Designing a minibinder for an XRE family transcriptional regulator

The target is an XRE family transcriptional regulator from Eubacteriales.

Target sequence: MELRNPIEKQPDDPEKKGNNGMTEKVSTQELWGKLFKANAVEDYLDAAGDCQLPEFTEYIKALCSEKGENAENVIRRGNIESSYGHRLFKGTRKPSRDTVLKLAFGLEMDSDGAQQLLKVARVTALHPRVKRDAVIAYCLYHHKSFTEVQQLLYDNNLPTIGEKT

Starting binder sequence: QTAFERDLERLEDAYNAMVRRMSYLDAIEEANDEADEETRRARARYEEKNRAGLKFWRYLLETGDASQLDEMIAFLAQ

In silico complex, binder last:
């Protein structure tokens, strides 16, 4: 009897599949299973230390280091003002959801990378049942430019990224 | 690269520069619980530029008519 399944996806993990020895990255679905099968919440918490989401500022700094990018290029590509952008990279300030989306474009993320970034930022993930989110996720998946996503949002009478409504 | 493609690049660059420049409003609004009148007026001017820029972008794509491109770029840069 074999318990082996086809290799799991890479899309939910913005980091390379790092394996020190024999362990695999635990999916969120698997974490839910472990949580609700635990006899006490403390048993889950004791085991969960390396499954915690990172702090947002440290996360984006680590992404830049991993990609060989400097923060200035990410800020510029994300259409974020220079002073504000550097504060985001240095502070523990919580960015707005739309600022996180700008950073996803600045980091040249696909849809899966952007979903992880939103999760780490503790803001609402893109949901395909929300028209605005669907347009944004479609654009990230297809590697559309920032201007292209803004055009598609505008053309469909949806709030553009950075628009207050 | 065609003249039309260059015109689109010029407009894209100007639009992105406008968005980047105006993103300071997010920092101000994040730092304050209520926006003062100056900030609200600046937000309104940004929203006007955003709509005009994206409307002109569609127009340029549909018609190829770049006769007002320099004026639009100047407006976005204000």
């Amino acid at each position: 009897m074999e318990l082996r399944n086809p290799i799991e996806k890479q899309p939910d993990d913005p980091e390379k599949k790092g394996n020190n020895g024999m362990t695999e990255k635990v999916s969120t679905q698997e974490l839910w299973g472990k949580l609700f099968k635990a006899n006490a919440v403390e048993d889950y918490l004791d085991a969960a230390g390396d499954c915690q989401l990172p702090e947002f500022t440290e996360y984006i700094k680590a992404l830049c280091s991993e990609k060989g990018e400097n923060a200035e290029n990410v800020i510029r590509r994300g259409n974020i003002e220079s002073s504000y952008g550097h504060r985001l990279f240095k502070g523990t300030r919580k960015p707005s959801r739309d600022t996180v989306l700008k950073l996803a474009f600045g980091l040249e993320m696909d849809s899966d990378g952007a979903q992880q970034l939103l999760k780490v930022a503790r803001v609402t993930a893109l949901h395909p049942r929300v028209k605005r989110d669907a347009v944004i996720a479609y654009c990230l998946y297809h590697h559309k430019s920032f201007t292209e996503v803004q055009q598609l949002l505008y053309d469909n009478n949806l709030p553009t990224i950075g628009e207050k409504t | 690269q065609t003249a039309f493609e260059r015109d689109l690049e010029r407009l894209e660059d100007a639009y992105n520069a406008m968005v980047r420049r105006m993103s300071y409003l997010d920092a101000i609004e994040e730092a304050n619980d209520e926006a003062d009148e100056e900030t609200r007026r600046a937000r309104a001017r940004y929203e006007e530029k955003n709509r005009a820029g994206l409307k002109f972008w569609r127009y340029l794509l549909e018609t190829g008519d770049a006769s007002q491109l320099d004026e639009m770029i100047a407006f976005l840069a204000q």

Every structure and binding outcome described here is a computed prediction rather than a measurement.

What happens when E47Y puts an aromatic ring in place of a glutamate on the binder's second helix? Predicted affinity decreases sharply. E47 only grazes the target's E163 and K164, and the variant cannot be placed reliably on the target, so the contacts do not explain the drop.

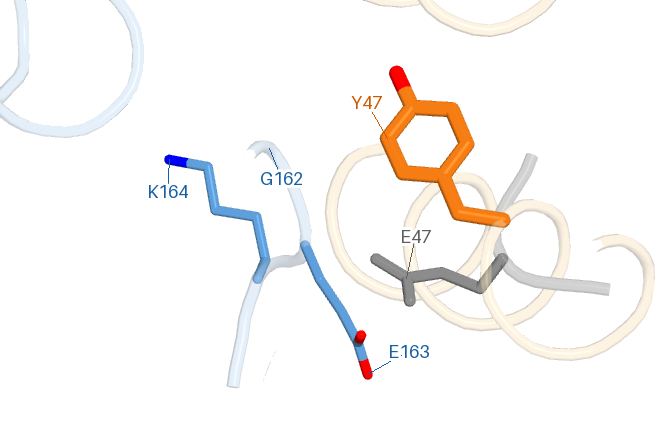
E47Y is overlaid on the earlier design's pose near target G162, E163 and K164, with the old side chain gray, the new one orange and target residues blue. The close-ups each come from a single predicted structure, whose polar contacts are dashed; the text counts only contacts that most of the models share.

How does S23Q, a longer polar side chain on the binder's first helix, compare with the starting design? It is inferior by the score. Like serine, glutamine hydrogen bonds to the backbone of target E81, and it also reaches Y84 and bonds to T99. However, binder N16 and V19 lose contacts with target N79, and binder R20 loses its bond to the backbone of target R76. Making room for glutamine may disturb the neighboring turns of the helix.

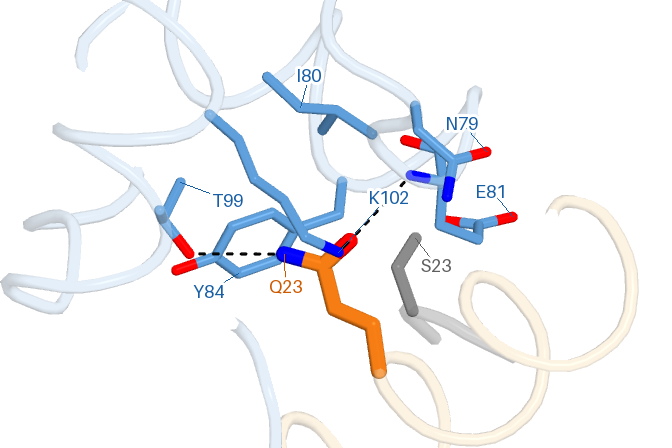
S23Q is shown with target N79, E81, Y84 and T99.

Farther along the first helix, what does E30Y do? Predicted affinity stays about the same, and the starting design is kept. Glutamate forms a hydrogen bond with target Y84 and a salt bridge with R93, whereas tyrosine rests against the target's K94 and P95. The backbone of binder A27 also loses its bond to R93. The new packing may roughly offset the lost polar contacts.

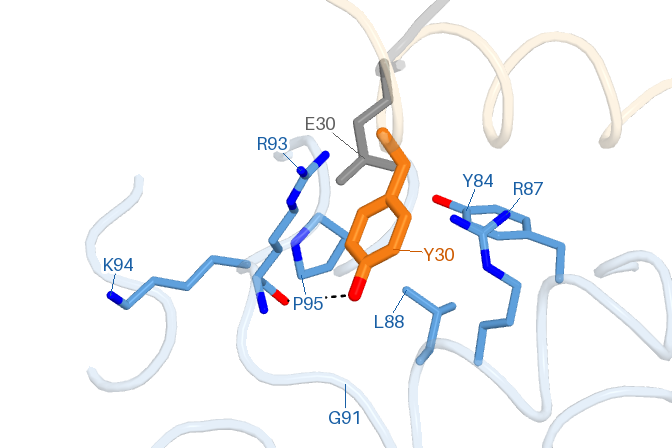
E30Y is shown among target Y84, R93, K94 and P95.

Does it matter if K55R exchanges one positive residue for another on the second helix? Predicted affinity increases, making this variant the best design so far. Lysine lies against target Y154, while arginine hydrogen bonds to it, and binder L54 stops packing against target Q151. Arginine's broad guanidinium group may suit the tyrosine, though the bond alone is an uncertain explanation for the gain.

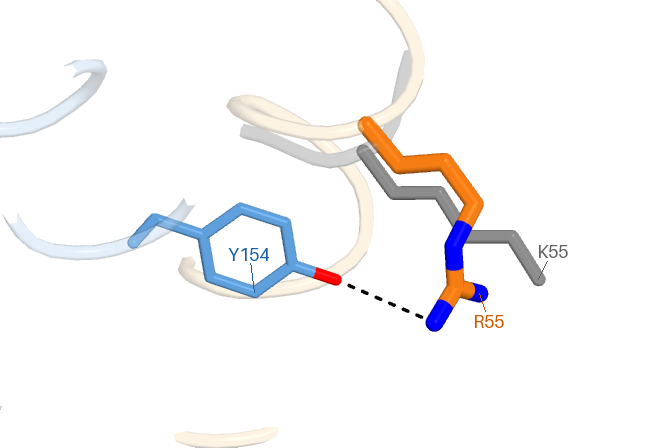
K55R is shown beside target Y154.

With K55R carried forward, what follows from R20Y on the first helix? The variant is far inferior by the score. R20 lies along the target's R76, N79 and I80, hydrogen bonding to N79 and the backbone of R76. These contacts may outweigh any repulsion between the arginines, but no dependable model of the complex emerges to show what tyrosine does instead.

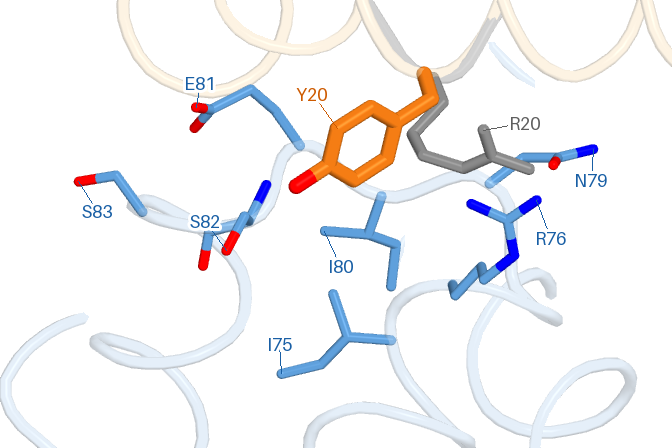
R20Y is overlaid on the earlier design's pose near target R76, N79, I80 and E81.

What if R51Y places a tyrosine on the second helix, next to the target's Y154? Predicted affinity decreases. Tyrosine preserves arginine's contact with Y154 and adds packing and a hydrogen bond with target E163, while binder L54 regains its packing against target Q151. These gains leave the result unexplained, and show that a design with more contacts can still fare worse.

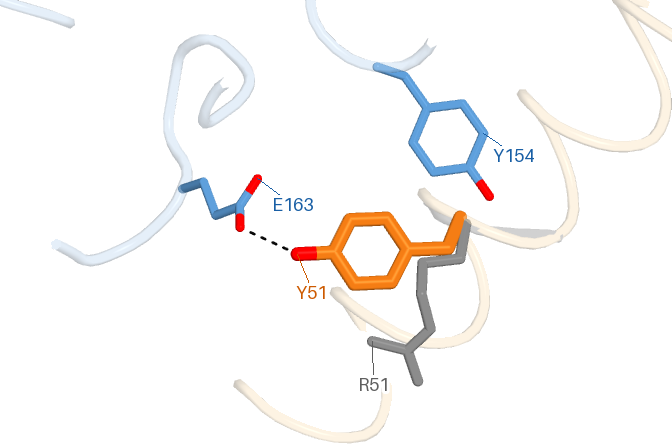
R51Y is shown with target Y154 and E163.

How does the design respond to A27E, which adds a negative charge to the first helix? This variant is superior by the score and becomes the best design so far. Alanine touches target Y84 and bonds through its backbone to R93. Glutamate gives up that bond but stays against Y84 and forms a salt bridge with target R87. An acidic side chain probably suits this arginine-bearing patch.

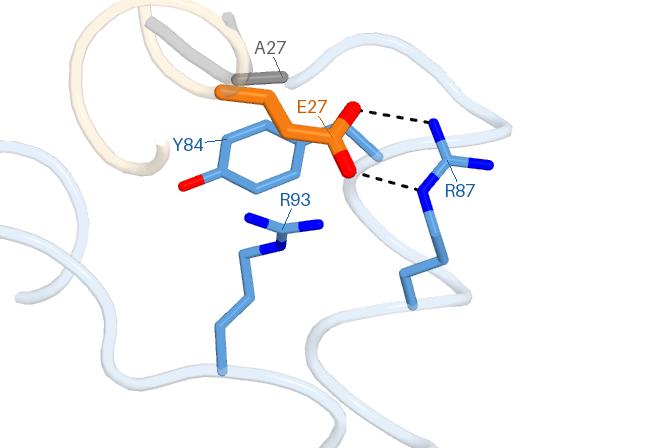
A27E is shown with target Y84, R87 and R93.

With K55R and A27E in place, what comes of enlarging a second-helix leucine through L54F? There is a large decrease in predicted affinity. Leucine nestles against the target's Q150 and Y154, with a backbone hydrogen bond to Q151. Phenylalanine touches all of them but lacks that bond. Binder E47 gains contacts with target E163 and K164, bringing like charges together, while binder E12 and R58 lose contacts with target S145 and D155, respectively. The rigid ring may be too bulky to fit without shifting the binder.

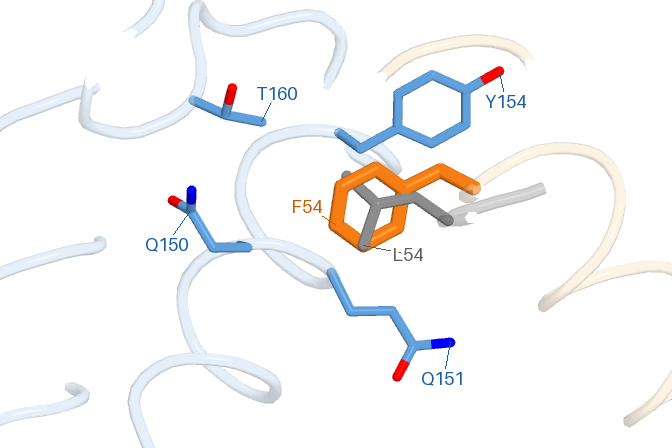
L54F is shown with target Q150, Q151, Y154 and T160.

What about a smaller, more polar residue at the same site, L54T? By the score, it is far inferior to the best design so far. Threonine still meets target Q150 and Y154, but the backbone bond to Q151 disappears. Binder W57 gains a bond to Q151, binder R43 loses its packing against target K164, and binder E47 again approaches the like-charged E163. Threonine probably fills the site less well than leucine, and it is generally less favorable in a helix.

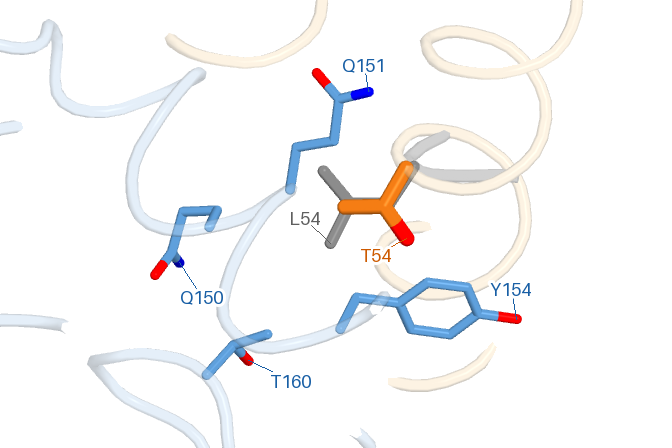
L54T is shown with target Q150, Q151, Y154 and T160.

What is the effect of E27Q, which keeps the shape of this first-helix side chain but removes its charge? Predicted affinity decreases, so E27 stays. Glutamine still lies against target Y84, but the salt bridge to R87 becomes an ordinary hydrogen bond, and binder R58 loses its packing against target D155. Since glutamate outperforms both alanine and glutamine, the charge itself appears to matter.

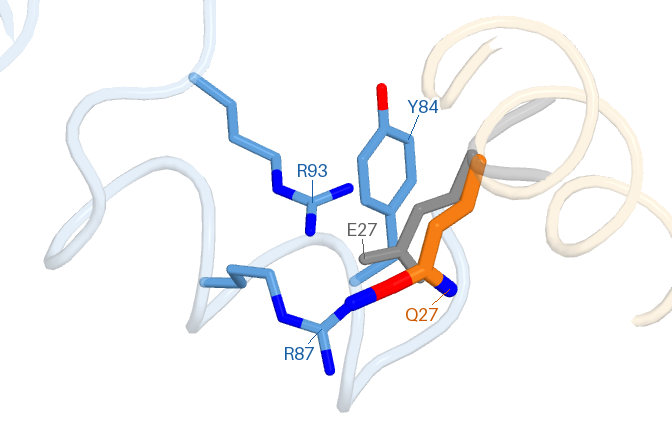
E27Q is shown beside target Y84, R87 and R93.

And the same exchange one helical turn away, E30Q? The variant is about level by the score and is not adopted. In the best design so far, E30 hydrogen bonds to the target's Y84, S96 and T99 and sits against P95 and S96. Glutamine retains only the packing with S96. Together with E30Y, this suggests that the bonds at position 30 bring little net benefit, perhaps because water can satisfy the same groups.

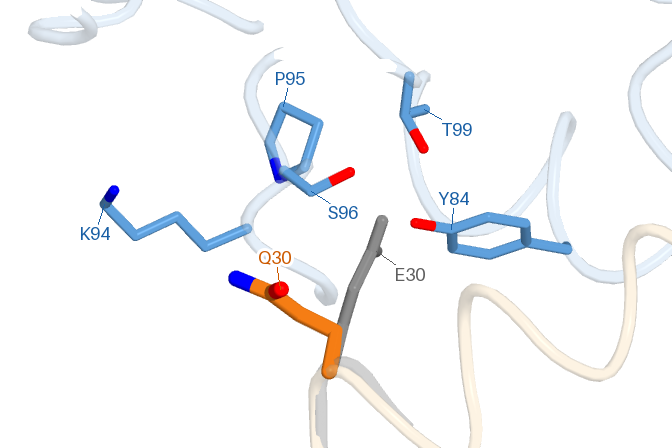
E30Q is shown with target Y84, P95, S96 and T99.

How does N16F fare, replacing a small amide on the first helix with a hydrophobic ring? Predicted affinity decreases greatly. Asparagine links the target's N79 and T147 through hydrogen bonds. Phenylalanine presses against both, and against F146, but its side chain cannot form those bonds, and binder E12 also loses its bond to target S145. Covering polar groups without giving them partners is a likely cost.

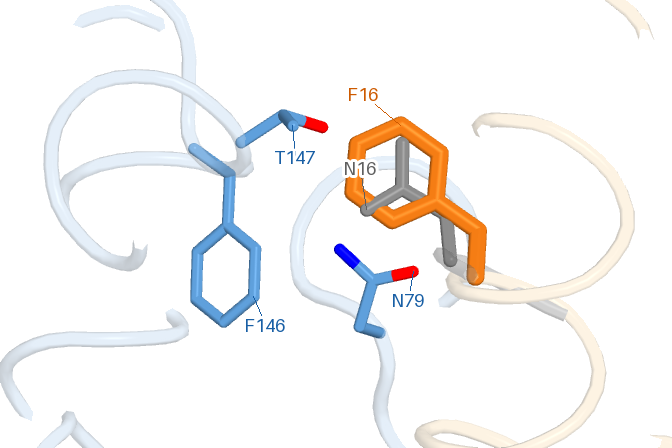
N16F is shown with target N79, F146 and T147.

What does R20Y do now that the design also carries A27E? It is again far inferior by the score. This time the contacts can be read: tyrosine stays against target N79 and I80, but loses the packing with R76 and the backbone-to-backbone bond with E81. Binder S23, Y24 and E30 gain packing against target I80, E81 and Y84, respectively, while E12 loses its bond to target S145. A flexible arginine seems to follow this surface better than a stiff ring.

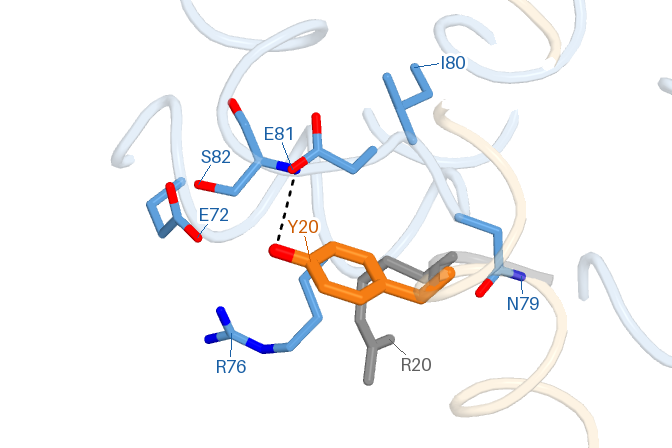
R20Y is shown with target R76, N79, I80 and E81.

What if W57R trades a second-helix tryptophan for arginine? Predicted affinity increases, and the mutation joins K55R and A27E in the best design so far. Arginine keeps tryptophan's packing against the target's T147 and Q151 and adds a hydrogen bond to Q151. The gain comes even though binder E12 loses its bonds to target S145 and T147, and binder R58 its packing against target D155. A long side chain with a polar tip plausibly matches this polar surface better.

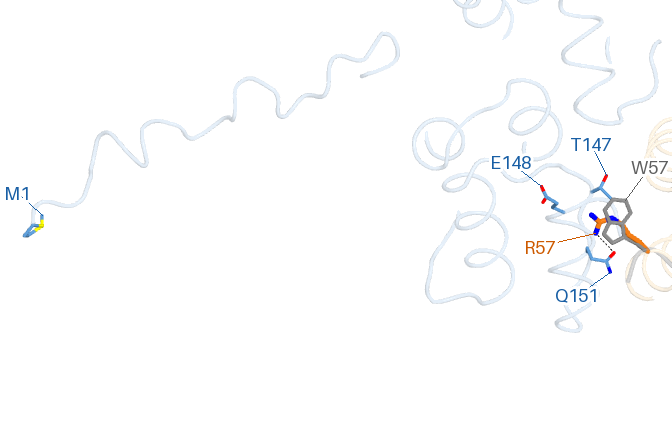
W57R is shown with target T147, E148 and Q151.

How does trimming position 55 with R55A affect this design? Predicted affinity is essentially unchanged, and R55 is retained. In the current model, arginine simply rests against target Y154 without a hydrogen bond, and alanine touches the same residue. Arginine's length and charge therefore seem dispensable here, and its earlier advantage may partly reflect a drawback of lysine.

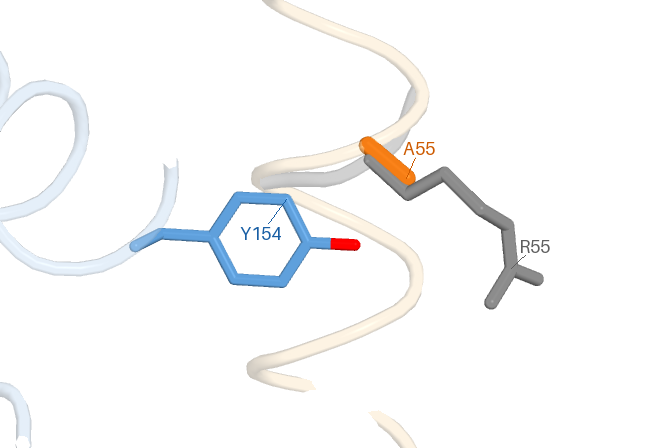
R55A is shown beside target Y154.

What happens when L54Q offers an amide to the target's Q150 and Q151? The variant is inferior by the score, so leucine remains. Glutamine keeps the contacts with target Q150 and Y154, and trades packing against Q151 for a hydrogen bond to its backbone. The backbone of binder R58 also bonds to Q151, but binder N16 and R57 lose contacts with target T147. Taken with phenylalanine and threonine, this points to a preference for a medium-sized aliphatic side chain.

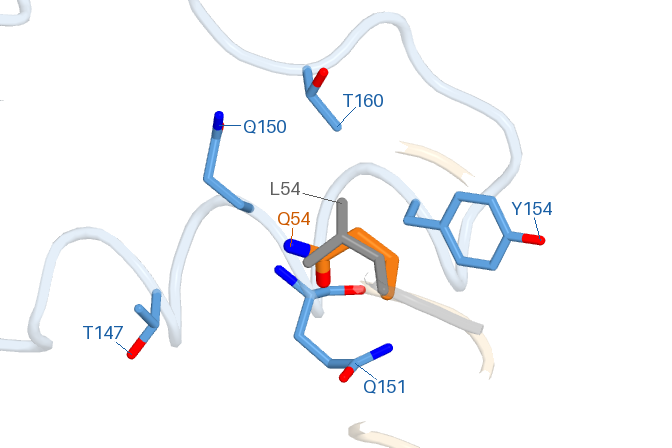
L54Q is shown with target T147, Q150, Q151 and Y154.

The best design overall carries A27E, K55R and W57R. It is far superior to the starting design by the score, and its interface is predicted with confidence.

Final binder sequence: QTAFERDLERLEDAYNAMVRRMSYLDEIEEANDEADEETRRARARYEEKNRAGLRFRRYLLETGDASQLDEMIAFLAQ

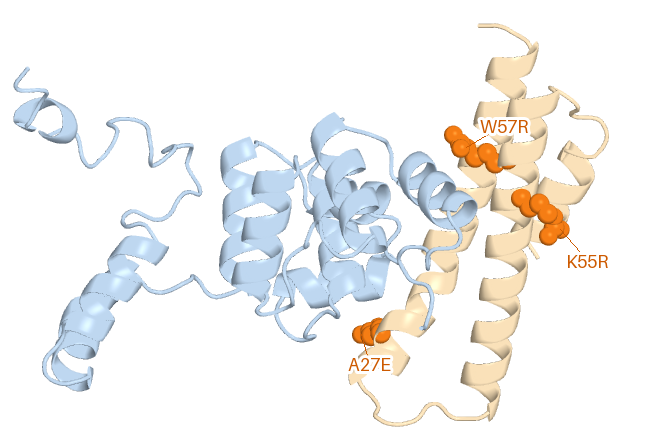
The whole final complex is shown with the target pale blue, the binder pale orange and the side chains of A27E, K55R and W57R as orange spheres.

What, then, does this target want from a binder? On the first helix, the predictions favor a negative charge at position 27, where glutamate lies against target Y84 and, in the final model, pairs with both R87 and R93. They also favor a small hydrogen-bonding residue at 16 to link target N79 and T147, a flexible arginine at 20 along target R76, N79 and I80, and a short serine at 23 beside the backbone of target E81.

On the second helix, the predictions favor leucine at 54 against target Q150, Q151 and Y154, and arginine at 57, where it can both pack and hydrogen bond. Glutamate at 47 and arginine at 51 are each preferred to tyrosine, for reasons the contacts leave unclear. Position 55 favors arginine over lysine but accepts alanine, and position 30 on the first helix is tolerant despite its extensive contacts.

The predictions argue against neutralizing position 27, lengthening 23 to glutamine or replacing the leucine at 54. They also discourage adding aromatic bulk to this largely polar interface, since a ring at 16, 20, 47, 51 or 54 decreases predicted affinity in every variant tried.